# Fitting a helical minibinder to an archaeal hydrogenase maturation protease

The starting design is a 94-residue minibinder that lays its first two helices against the N-terminal helical region of an archaeal hydrogenase maturation protease, with a small contribution from its third. All structures and outcomes here are computed predictions, and none comes from an experiment.

Target sequence: MGNINNILKQTIKSGLDARLYHTLRQWVNGYSLLLIYGLGEVLRGDDALGIYIAESLKRKSLPKTLIHSGKTPEELFELVEELYPSHLLIIDAIHSNTLMEGEILFLKEVSEIPTSTFSTHTIPLSQILKLLTEIHPVKTAVIGVTASTSEIGTEISQKVKNSSNILLSTIVEVLESFRGRGRTAGEHPL

Starting binder: MREYDLSGLDAEERRAAEVLLSVLRDGIEESEEAGENEDRRESLRRLFKIIIKKLRKTITQLHENLEEPSEEDRIFLNIVESALEEAEEALAAL

Binder residues Ala16, Val19, Leu20, Leu62 and Phe76 cover a largely nonpolar stretch from target Ile7 to Leu16. Farther along, Asp26 pairs with target Arg19, and Glu30 hydrogen-bonds to target His22 and Gln26.

Each step makes substitutions in the parent sequence, the best design so far, and is compared with it. Residues belong to the binder unless marked as the target's.

## Opposite ends of helix 2

Q: What does Asp39 to Glu do?

A: Predicted affinity decreases. Asp39 forms a salt bridge with target Arg181, and glutamate offers the same charge with a longer reach. The variant has no reliable pose, so the cause is unclear.

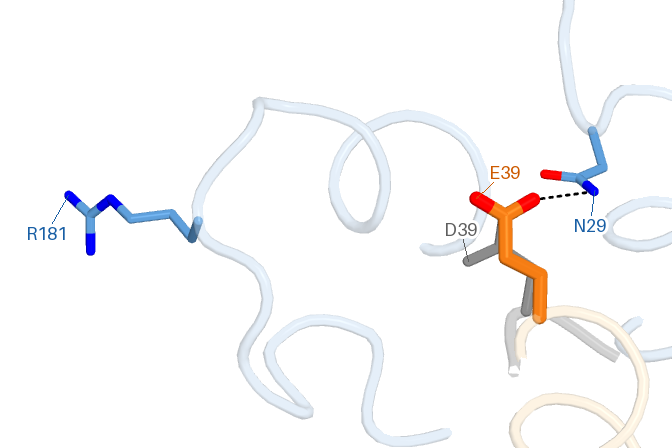
Asp39 to Glu near target Asn29 and Arg181, with the old side chain gray, the new one orange and target residues blue. In every panel, a dashed line is a polar contact in that particular model; only those that persist from model to model count as bonds in the text.

Q: How does Leu62 to Val fare?

A: It is expected to hurt. Leu62 rests against target Ile7. Valine is shorter and less suited to a helix, either of which may matter, but the variant cannot be placed with confidence.

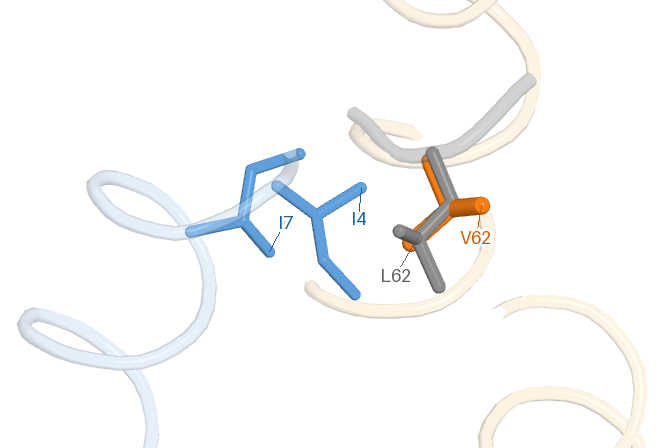
Leu62 to Val beside target Ile4 and Ile7.

## Helix 1 and the start of helix 2

Q: What follows from Glu12 to Asp, Ser22 to Glu and Arg40 to Ala?

A: The modelled interface deteriorates. Ser22 hydrogen-bonds to target Arg19, whereas Glu22 only leans on it, despite their opposite charges. Positions 12 and 40 have little contact before or after. Elsewhere, Ala16 gains target Thr11 and Leu47 loses target Ala18. No single cause stands out.

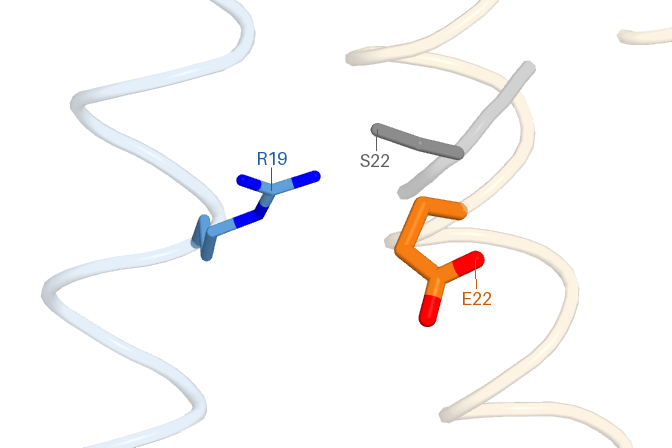
Ser22 to Glu beside target Arg19.

Q: What about Glu13 to Phe with Asp39 to Tyr?

A: The pair is predicted to diminish binding. Aromatic rings replace one acid lying against target Leu8 and another paired with target Arg181. Without a trustworthy pose, neither can be singled out.

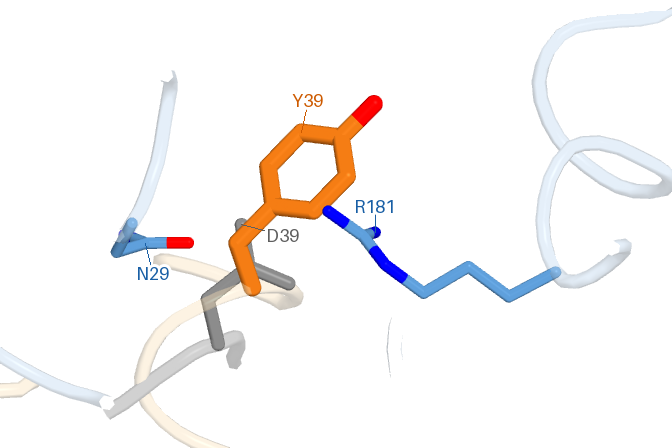
Asp39 to Tyr near target Asn29 and Arg181.

Q: And Glu13 to Gln with Ser22 to His?

A: Predicted affinity decreases sharply. Glutamine removes a charge beside target Leu8, and histidine puts a ring where serine bonds to target Arg19. The binder's placement becomes uncertain, leaving no contacts to explain the drop.

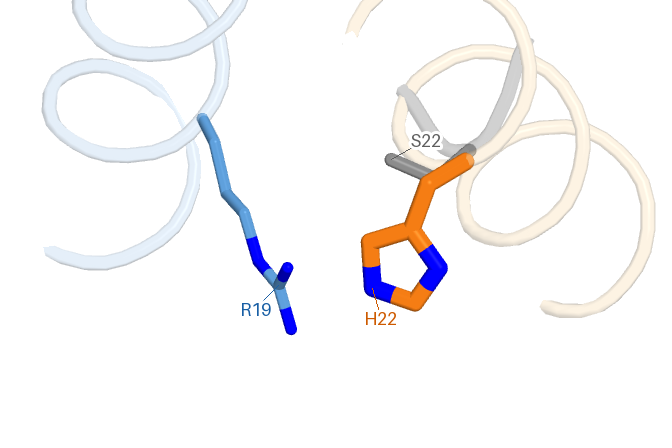
Ser22 to His beside target Arg19.

## The central helical face and its edges

Q: What comes of Ser22 to Asp, Ser43 to Asn and Ile50 to Phe?

A: The modelled interface improves, and all three enter the parent sequence. Ser43 only grazes the target, while Asn43 lies against target His22 and Arg25 and hydrogen-bonds to His22, including its backbone. Phe50 keeps isoleucine's contact with target Ala18, and Asp22 gives up the hydrogen bond to target Arg19. Asparagine's longer polar reach is a plausible contributor, though it is not tested alone.

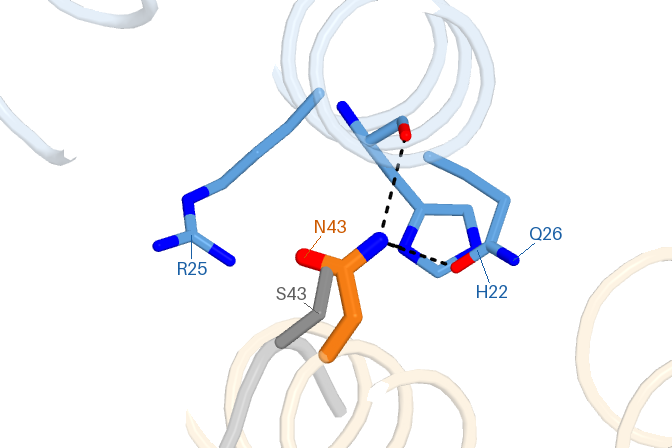
Ser43 to Asn among target His22, Arg25 and Gln26.

Q: How do Glu13 to Asp, Val23 to Met and Asn65 to Gln turn out?

A: They are expected to hurt badly. In the parent, Glu13 meets target Leu8, Val23 sits against target Gly15 and Arg19, and Asn65 bonds to target Asn3. Methionine might crowd the close approach to glycine, but with no dependable pose this is a guess.

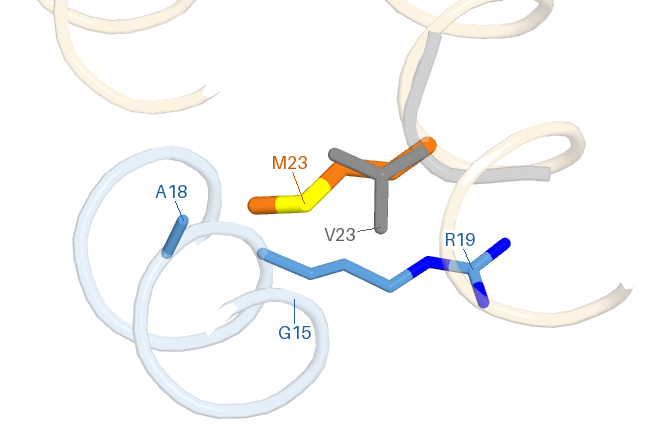
Val23 to Met near target Gly15, Ala18 and Arg19, with the variant laid onto the earlier design's pose.

Q: What happens with Leu62 to Met and Leu66 to Met?

A: Predicted affinity decreases. Leu62 touches both target Ile4 and Ile7 in this parent, and Met62 keeps only Ile7. Met66, in the loop after helix 2, makes fuller contact with target Ile4, while Arg46 loses a hydrogen bond to target Tyr21. Together with the valine result, this suggests that leucine's shape suits position 62.

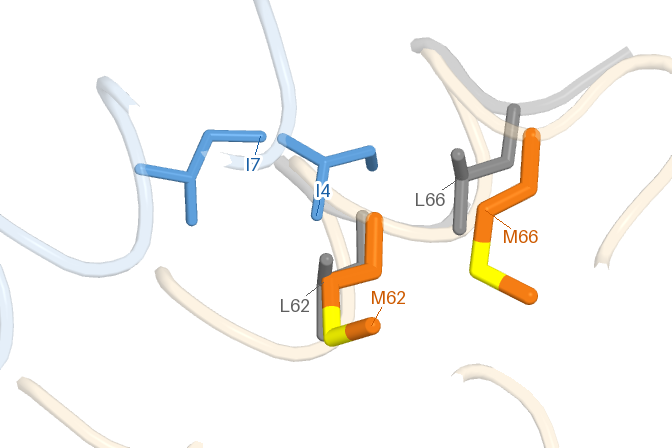
Leu62 to Met and Leu66 to Met beside target Ile4 and Ile7.

Q: What is the effect of Glu30 to Arg?

A: The modelled interface deteriorates severely, and no convincing pose emerges. Glu30 hydrogen-bonds to target His22. Arginine reverses the charge and cannot accept hydrogen bonds through its side chain, which probably suits this polar patch poorly.

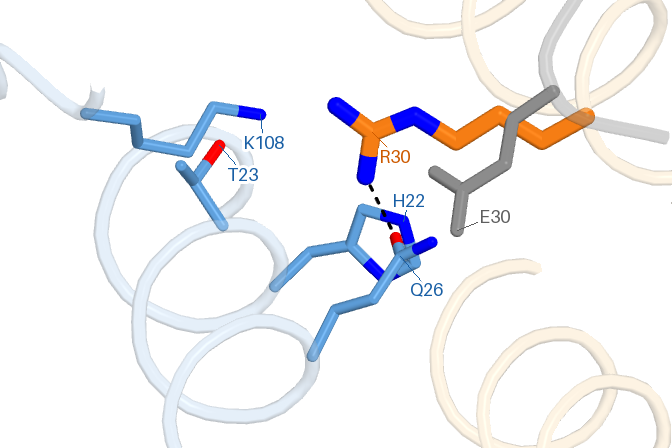
Glu30 to Arg near target His22, Thr23, Gln26 and Lys108.

## Helix 2 along target Tyr21

Q: Where do Arg46 to Gln and Asn65 to Glu lead?

A: They are predicted to boost binding greatly, and both are kept. Arg46 bonds to target Tyr21 but holds its positive charge near target Arg25. Neutral Gln46 nestles against both, plausibly relieving repulsion. Glu65 retains the hydrogen bond to target Asn3 and fits more closely against it, so the credit may be shared.

Asn43 also gains a hydrogen bond to target Arg25. The Asp39 salt bridge and a hydrogen bond from Thr58 to target Thr11 disappear, so neither seems essential.

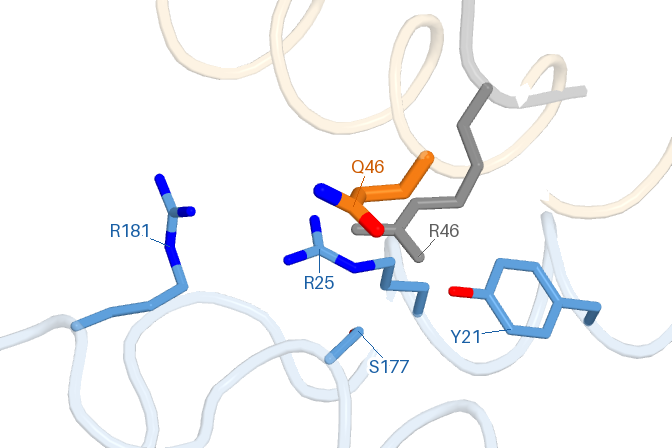
Arg46 to Gln among target Tyr21, Arg25, Ser177 and Arg181.

Q: What do Phe50 to Trp and Gln61 to Thr bring?

A: A large decrease in predicted affinity. Phe50 lies across target Asp17, Ala18, Tyr21 and Glu173. Trp50 adds contact with target Ser14 and a hydrogen bond to Glu173, while Thr61 still reaches target Ile7. However, Gln46 loses target Tyr21, Leu47 loses target Ala18 and Arg15 loses target Ile12. The larger ring may disturb its neighbors.

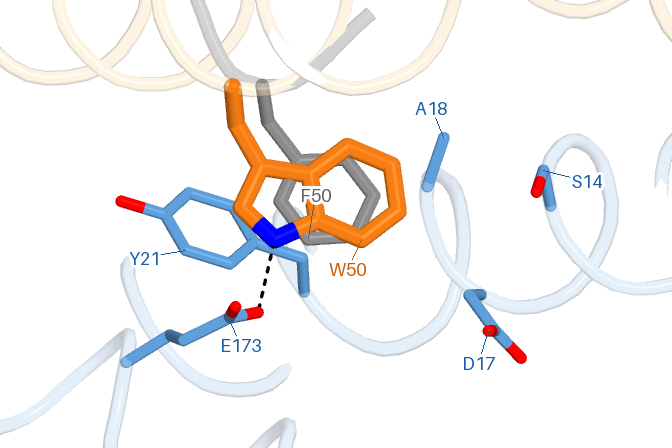
Phe50 to Trp among target Ser14, Asp17, Ala18, Tyr21 and Glu173.

Q: How about Arg15 to Lys, Glu42 to Val and Phe50 to Trp?

A: This set is expected to hurt considerably. Lys15 stays against target Ile12, but Val42 forfeits the salt bridge from Glu42 to target Arg181. Trp50 makes the same contacts as before, and Gln46 again loses target Tyr21. The repetition casts suspicion on tryptophan without isolating it.

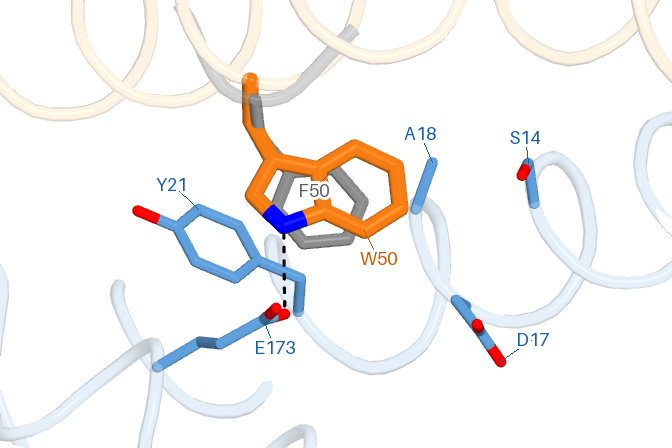
Phe50 to Trp with target Ser14, Asp17, Ala18, Tyr21 and Glu173.

## The target's N-terminal stretch

Q: What does Thr58 to Ile change?

A: Predicted affinity increases, and Ile58 joins the parent sequence. Thr58 now only brushes target Ile7 and Thr11. Isoleucine settles against Thr11, as does Phe76 from helix 3. With threonine's hydrogen bond already gone, a larger nonpolar side chain probably fills this space better.

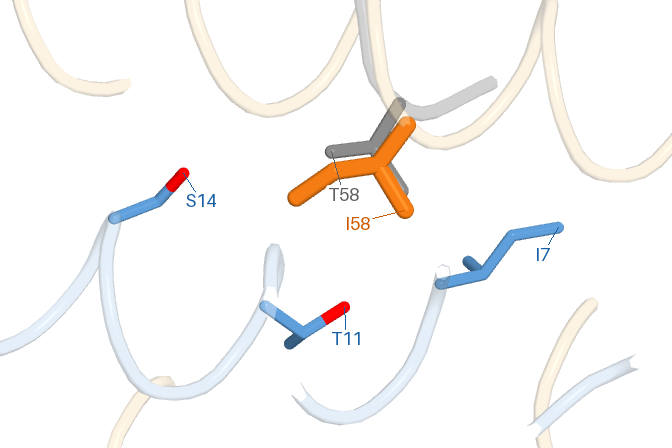
Thr58 to Ile near target Ile7, Thr11 and Ser14.

Q: How does Leu66 to Ile compare?

A: The modelled interface is about as good as before, and leucine stays. Ile66 adds target Asn3 and Ile7 to the existing contact with target Ile4, but Glu65 loses Ile7. The changes may offset each other.

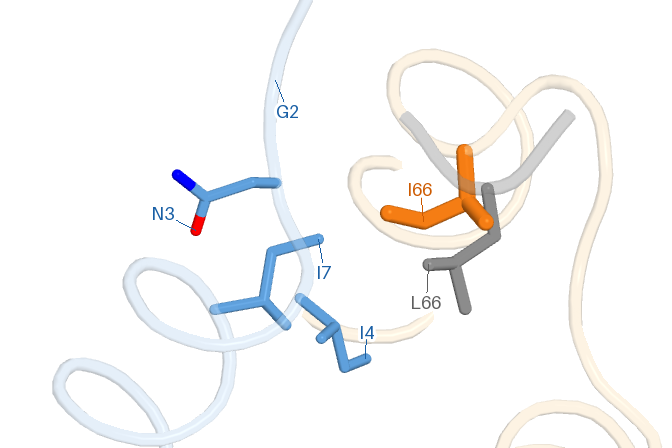
Leu66 to Ile beside target Gly2, Asn3, Ile4 and Ile7.

## Around target His22

Q: What results from Val23 to Gln, Glu30 to Thr and Asn43 to Asp?

A: The combination is predicted to diminish binding steeply, and the pose shifts. Asp43 turns a hydrogen bond with target Arg25 into a salt bridge. But Gln23 leaves target Gly15 and Arg19 for the backbone of target Leu16, and Thr30 trades hydrogen bonds with target His22 and Gln26 for contact with target Ala18.

Ala16, Val19 and Leu44 each lose a contact, and Asp26 lands near the like charge of target Asp17. The new salt bridge apparently cannot offset the wider rearrangement.

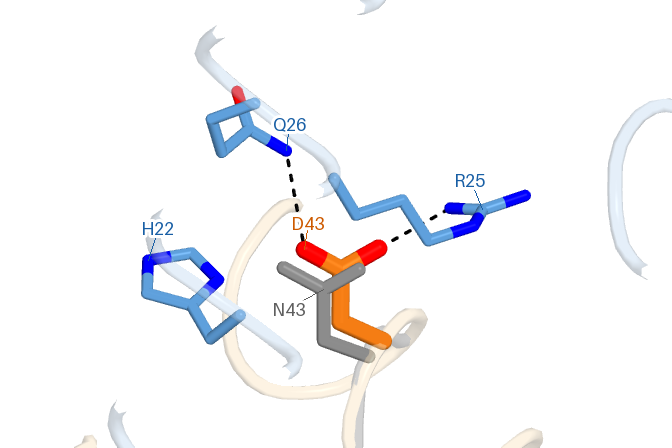
Asn43 to Asp near target His22, Arg25 and Gln26, with the old binder laid onto the new pose.

## What this target wants

The best design carries Asp22, Asn43, Gln46, Phe50, Ile58 and Glu65. Its modelled interface is confident and greatly improved over the start.

Final binder: MREYDLSGLDAEERRAAEVLLDVLRDGIEESEEAGENEDRRENLRQLFKFIIKKLRKIITQLHEELEEPSEEDRIFLNIVESALEEAEEALAAL

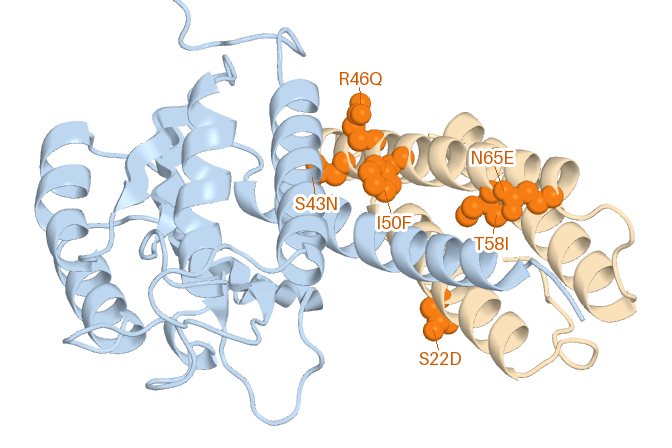
The whole final complex, with the target pale blue, the binder pale orange and side chains that differ from the start as orange spheres.

The predictions favor nonpolar cover from target Ile4 to Leu16: small Ala16 and Val19, with larger Leu20, Ile58, Leu62 and Phe76, and leucine or isoleucine at 66. Compact Val23 sits over target Gly15, while Leu47 and Phe50 cover target Ala18.

Around the polar end, they favor acids at 26 and 42 facing target Arg19 and Arg181, glutamate at 30 for target His22 and Gln26, and neutral amides at 43 and 46 beside target Arg25.

The clearest things to avoid are arginine at 30, valine at 62 and glutamate at 39, each unfavorable alone. Arginine at 46, tryptophan at 50, longer side chains at 23 and replacements for Glu13 are also suspect, though they only change in combinations. Extra contacts at one position can accompany a poorer predicted interface, so check what its neighbors lose.